User: How does a binder grip a surface crowded with carboxylates, with just one arginine and a few nonpolar groups among them? That is the problem at this site on the phosphocarrier protein HPr from a Chloroflexota bacterium.

The target: MASIDLTVRNPSGLHARPAARFVQAAGRFSSKITVENLDREGSPSIDAKSILLVMTIGVGKGDRIRITALGDDAEPALEALREAVESGLGEPVGT

The starting nanobody: QVQLQESGGGLVQAGGSLRLSCAASGNTISKRTMGWYRQAPGKEREFVAAIARSGKTGYADSVKGRFTISRDNAKNTVYLQMNSLKPEDTAVYYCASMASDYWGQGTQVTVSS

Advisor: The site spans helices and loops, and any charge buried there needs a partner to make up for lost water. All structures and changes in binding described here are predictions, not measurements. Numbering runs sequentially along each chain. Each mutant carries one substitution in the nanobody and is compared with the parent, the best design so far.

User: What does alanine in place of Thr33 do?

Advisor: It is predicted to impair binding severely. In CDR1, Thr33 rests against the target's Pro76 and Ala80 and hydrogen-bonds to its Glu83 through both backbone and side chain. Alanine lacks the hydroxyl and offers less surface, which probably explains why the mutant finds no reliable pose.

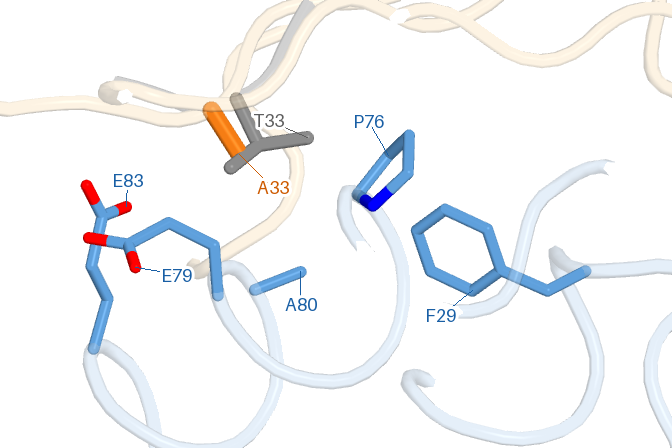
Alanine in place of Thr33 near the target's Pro76, Ala80 and Glu83, with the old side chain gray, the new one orange and target residues blue. Dashes in these pictures mark polar contacts in a single prediction; the text follows the consensus of the predictions, so the two can differ.

User: And glycine in place of Ser100?

Advisor: Computed binding goes down. Ser100, in CDR3, makes a backbone hydrogen bond to the target's Arg28. Glycine could make that bond too, but its flexibility may loosen the loop; the mutant's placement is uncertain.

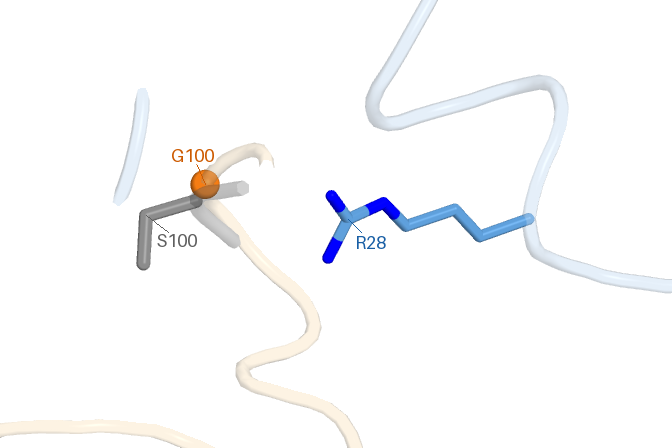
Glycine in place of Ser100, with the target's Arg28.

User: What about proline in place of Thr33?

Advisor: The modelled interface deteriorates sharply, leaving no dependable pose. Proline has neither a hydroxyl nor a backbone NH to offer the target's Glu83. Together with the alanine result, this suggests that threonine's hydrogen bonding matters.

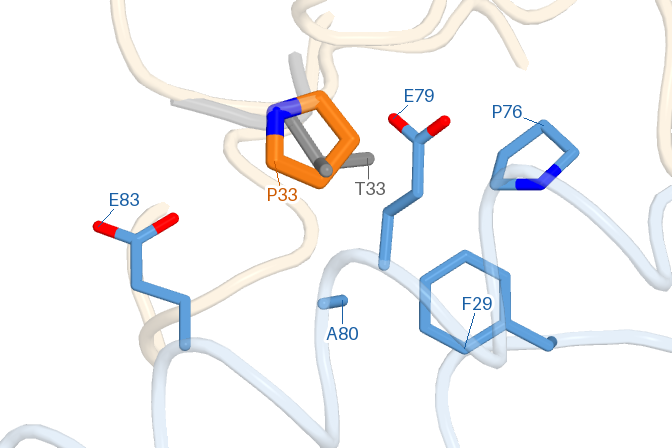
Proline in place of Thr33, with the target's Pro76, Ala80 and Glu83.

User: How does valine in place of Ala99 fare?

Advisor: This mutant is predicted to bind more weakly. Ala99, in CDR3, nestles against Ala80 and Glu83 on a target helix. The new contacts cannot be read reliably, but a branched side chain may be too wide there.

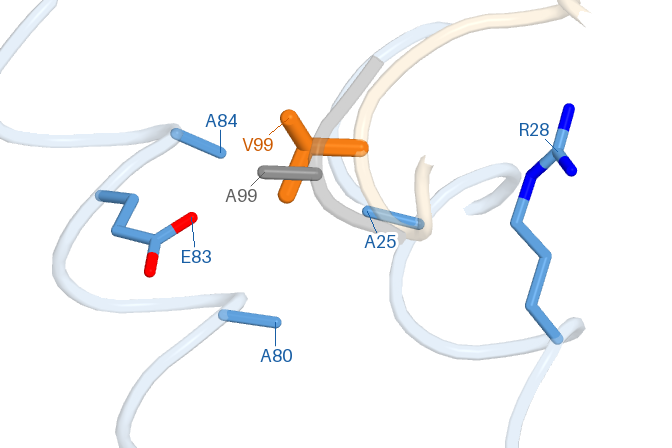
Valine in place of Ala99, with the target's Ala80, Glu83 and Ala84.

User: And proline in place of Ala99?

Advisor: Computed binding goes down steeply, again without a settled pose. Like valine, proline adds bulk where a methyl group meets the target helix, and it also constrains the backbone, a possible reason for the larger loss.

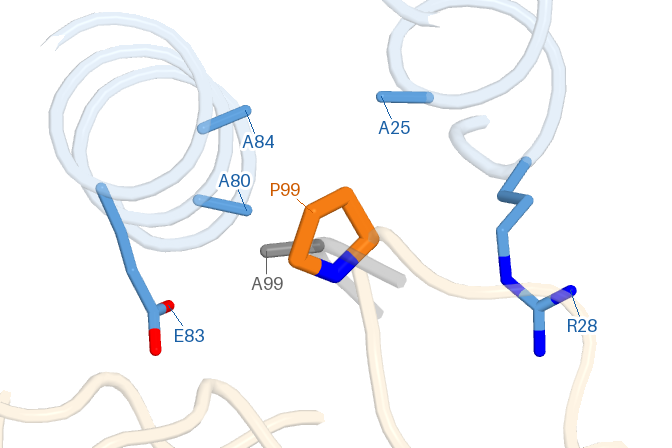
Proline in place of Ala99, with the target's Ala80, Glu83 and Ala84.

User: What happens with glutamate in place of Gly58?

Advisor: It is predicted to impair binding greatly. Gly58, in CDR2, only grazes the target's Asp72, Asp73 and Pro76. No trustworthy pose emerges, but glutamate would bring bulk and negative charge toward two aspartates, so crowding and repulsion are both plausible.

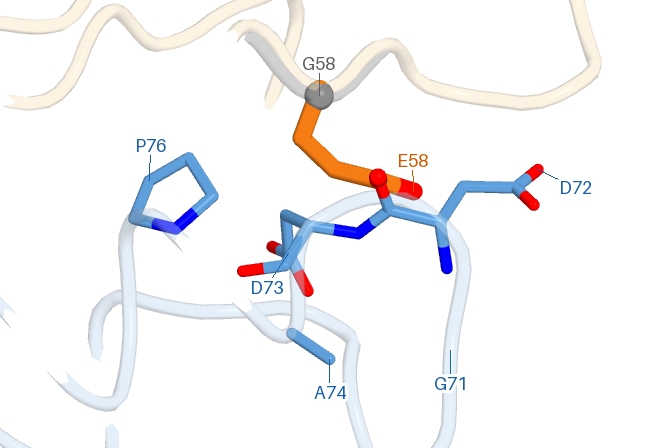
Glutamate in place of Gly58, overlaid on the parent's pose near the target's Asp72, Asp73 and Pro76.

User: What of tyrosine in place of Arg32?

Advisor: The modelled interface deteriorates, and the docking becomes uncertain. Arg32, in CDR1, hardly reaches the target's Glu83, so direct contact explains little. Its positive charge may help at a distance on this acidic surface.

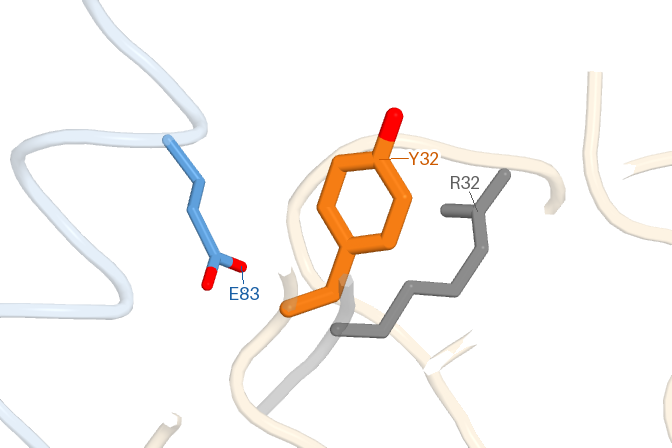
Tyrosine in place of Arg32, with the target's Glu83.

User: And leucine in place of Ala52?

Advisor: The nanobody is predicted to bind more weakly. Ala52, in CDR2, lies against the target's Pro76 and Glu79. Leucine yields no clear pose, perhaps because that close fit leaves no room for three more carbons.

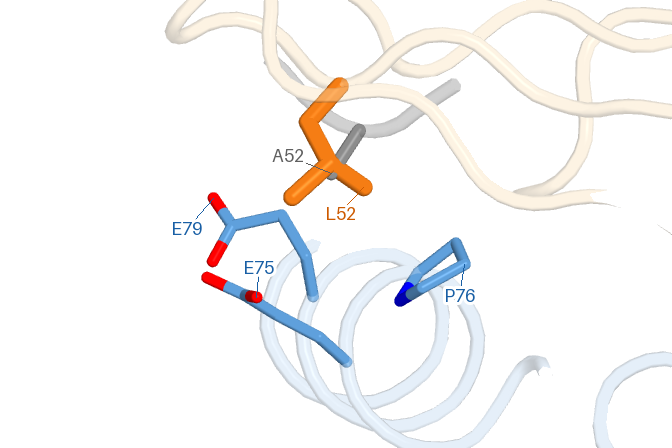
Leucine in place of Ala52, with the target's Glu75, Pro76 and Glu79.

User: What does glutamine in place of Asp101 do?

Advisor: Computed binding goes down. Asp101, in CDR3, forms a salt bridge with the target's Arg28. Neutral glutamine cannot supply that charge pairing, the likely cause, though the mutant's pose is too doubtful to confirm it.

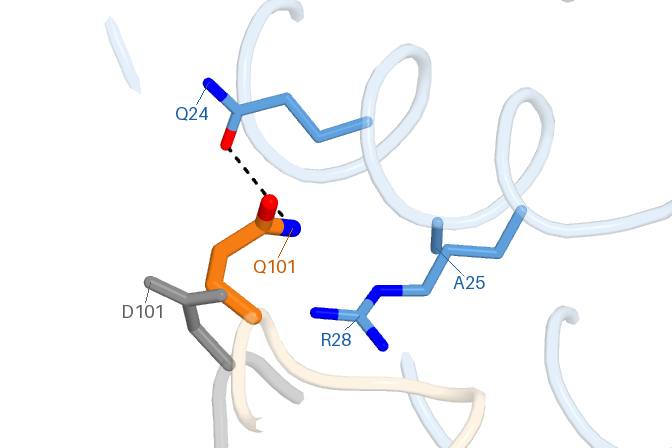
Glutamine in place of Asp101, with the target's Gln24, Ala25 and Arg28.

User: How about serine in place of Thr57?

Advisor: It is predicted to improve binding, and this mutant becomes the parent. Either residue at this CDR2 position only brushes the target's Asp72 and Pro76, so the effect seems indirect. The nanobody's Ala50 now meets the target's Phe29, and its Tyr59 gains a backbone hydrogen bond to the target's Asp72. Its Asp61 also no longer sits close to that like-charged aspartate. Removing a methyl may let the strand settle differently.

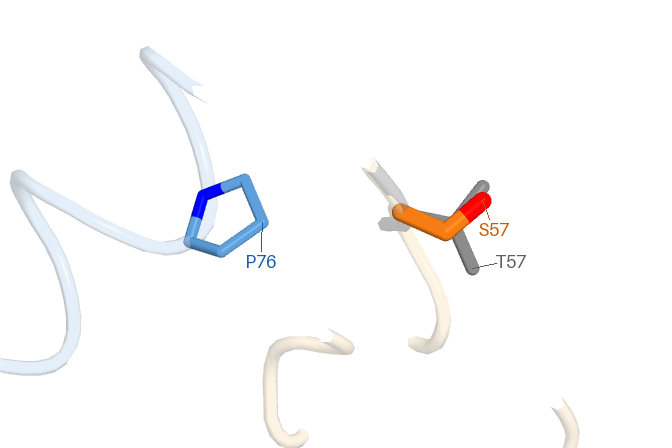
Serine in place of Thr57, with the target's Pro76.

User: On that parent, what about leucine in place of Met98?

Advisor: The modelled interface deteriorates badly. Met98, in CDR3, lies against the target's Arg28 and Phe29. Leucine keeps the Phe29 contact and a backbone hydrogen bond to Arg28, but no longer packs against the arginine. Elsewhere, the new Ala50 and Tyr59 contacts vanish, Ala52 leaves the target's Pro76, and Asp61 returns toward the target's Asp72. Methionine's flexible, unbranched chain apparently seats the whole nanobody better.

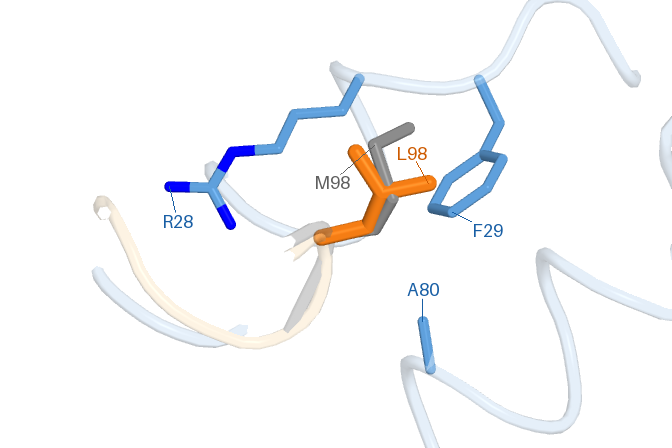
Leucine in place of Met98, with the target's Arg28, Phe29 and Ala80.

User: And tyrosine in place of Arg32, now with Ser57 present?

Advisor: This mutant is predicted to bind far more weakly. Tyrosine, like arginine, scarcely touches the target's Glu83. The nanobody's Ser54 gains a hydrogen bond to the target's Glu79, but Ala50 loses the target's Phe29. Lost positive charge could contribute in both backgrounds.

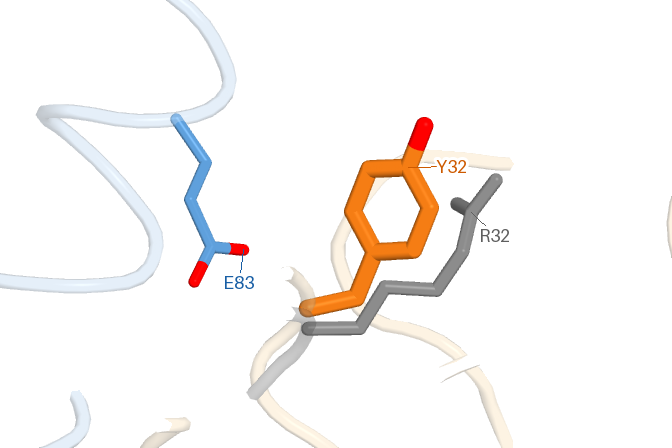
Tyrosine in place of Arg32 in the Ser57 parent, with the target's Glu83.

User: What happens with alanine in place of Arg53?

Advisor: Computed binding goes up, and the substitution is carried forward. In the parent, Arg53 of CDR2 forms a salt bridge with the target's Glu79, which alanine hardly contacts. Instead, neighbouring Ser54 hydrogen-bonds to that glutamate through both backbone and side chain. A small residue may let the loop approach closely enough for these bonds to outweigh the ion pair.

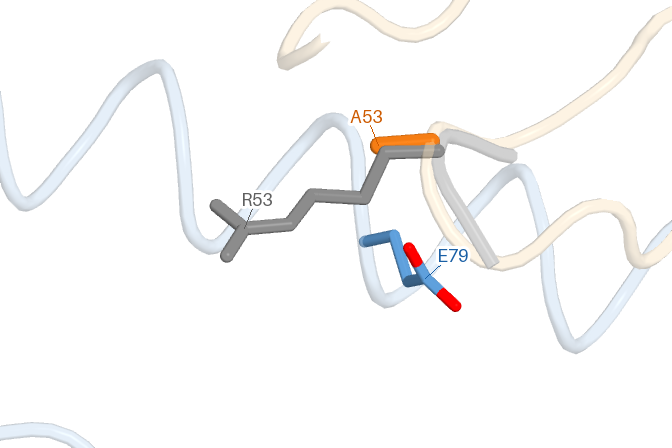
Alanine in place of Arg53, with the target's Glu79.

User: And threonine in place of Ser97?

Advisor: The modelled interface improves, making this the new parent. Ser97, in CDR3, has a backbone hydrogen bond to the target's Arg28 in the starting design but no steady contact in the Ala53 parent. Threonine restores that bond, possibly because its branched side chain steadies the backbone.

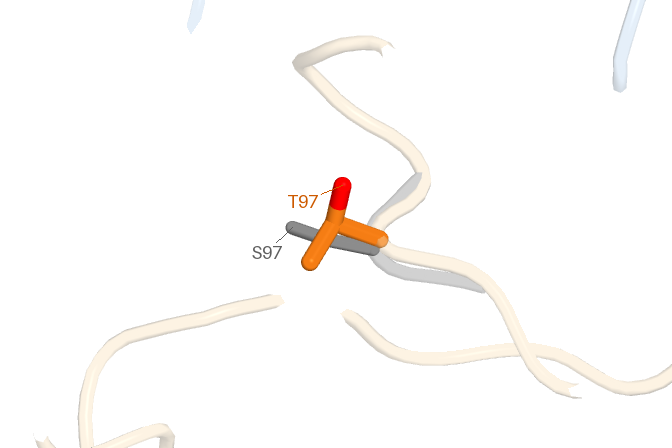
Threonine in place of Ser97, with no target residue near enough to draw.

User: What does lysine in place of Ala50 do?

Advisor: It is predicted to impair binding drastically, with no credible pose. Ala50, in CDR2, presses against the target's Phe29. Although the site is acidic overall, this spot is nonpolar and probably too tight for a long, charged side chain.

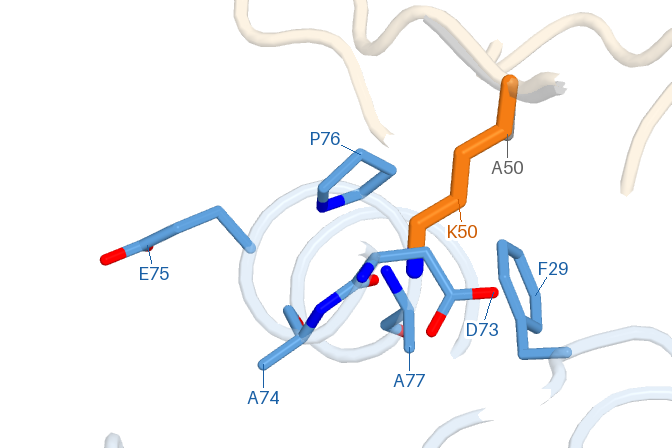
Lysine in place of Ala50, overlaid on the parent's pose near the target's Phe29, Asp73 and Pro76.

User: How does arginine in place of Lys31 fare?

Advisor: Computed binding is essentially unchanged, so the parent keeps lysine. Both residues are positive, and from this CDR1 position both make only marginal contact with the target's Glu83.

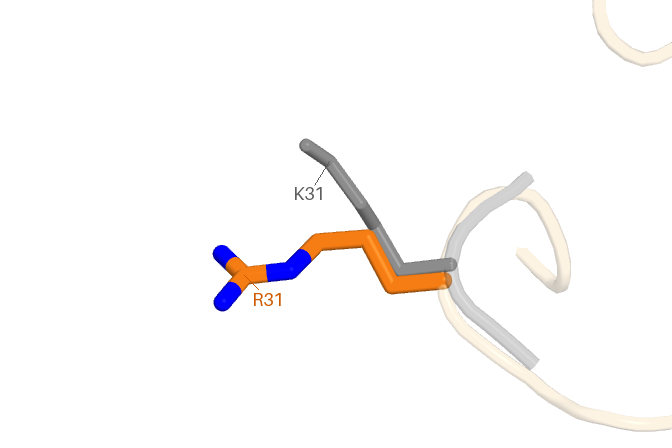
Arginine in place of Lys31, with no target residue near enough to draw.

User: What about leucine in place of Ala53?

Advisor: The mutant is predicted to bind much more weakly. Leucine, like alanine, only skims the target's Glu79, but the nanobody's Thr33 loses a contact it has in the parent with the target's Phe29. Alanine outperforms both arginine and leucine here, suggesting that bulk disturbs the seating.

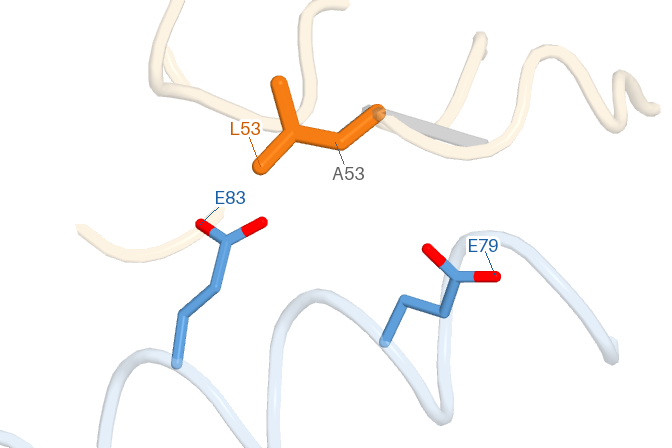
Leucine in place of Ala53, with the target's Glu79 and Glu83.

User: And alanine in place of Tyr59?

Advisor: Computed binding goes down heavily. The backbone hydrogen bond from this CDR2 position to the target's Asp72 fades to a faint contact. The nanobody's Asp61 again approaches that aspartate, while Thr33 and Ala50 both lose the target's Phe29. The tyrosine ring may brace the strand so that its backbone can bond.

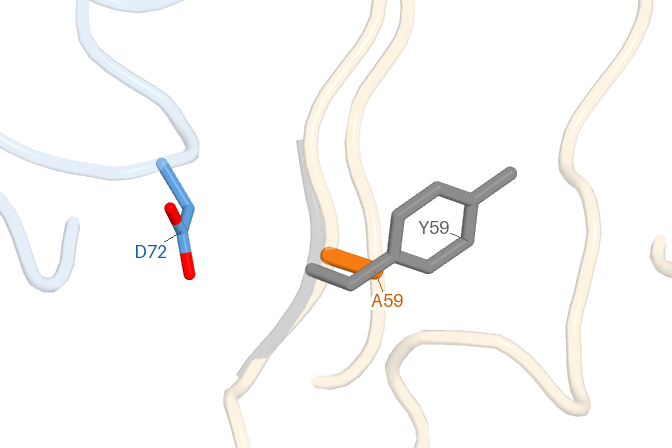
Alanine in place of Tyr59, with the target's Asp72.

User: Which design comes out best overall?

Advisor: The one with serine in place of Thr57, alanine in place of Arg53 and threonine in place of Ser97. It is predicted to bind far more tightly than the starting nanobody, with a confidently modelled interface.

Its sequence: QVQLQESGGGLVQAGGSLRLSCAASGNTISKRTMGWYRQAPGKEREFVAAIAASGKSGYADSVKGRFTISRDNAKNTVYLQMNSLKPEDTAVYYCATMASDYWGQGTQVTVSS

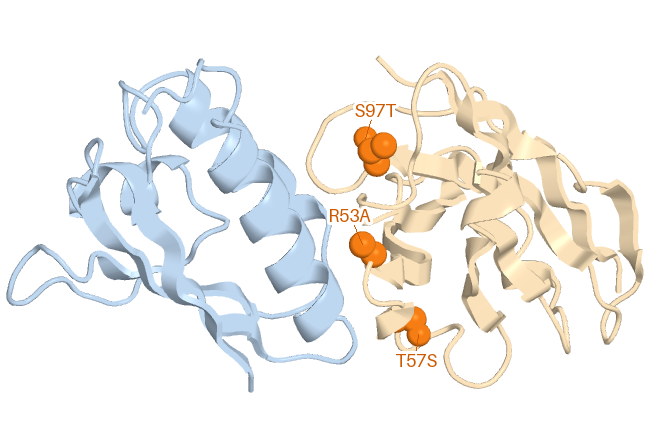
The final complex, with the target pale blue, the nanobody pale orange and side chains that differ from the start as orange spheres.

User: So what does this target want from a binder?

Advisor: The predictions favor a close fit around the target's Phe29, Pro76 and Ala80, made by the nanobody's small Ala50, Ala52 and Ala99, its flexible Met98 and its Thr33. The target's Arg28 takes a negative partner, Asp101, and backbone hydrogen bonds from Thr97 and Ser100.

The target's carboxylates favor well-placed hydrogen-bond donors: the nanobody's Thr33 for Glu83, Ser54 for Glu79 and the Tyr59 backbone for Asp72. Serine at 57, alanine at 53 and the ring at 59 seem to help position these, and arginine is preferred to tyrosine at 32. Framework residues also contribute, though no mutant tests them: Tyr37 meets the target's Arg28, Phe47 its Ser30 and Asp73, and Lys64 its Asp72.

The predictions argue against extra bulk at nanobody positions 50, 52, 53 and 99, proline at 33 or 99, glycine at 100, and negative charge near the target's Asp72 and Asp73. Even on this acidic surface, they favor added positive charge only with caution: lysine at 50 and arginine at 53 both do worse than alanine.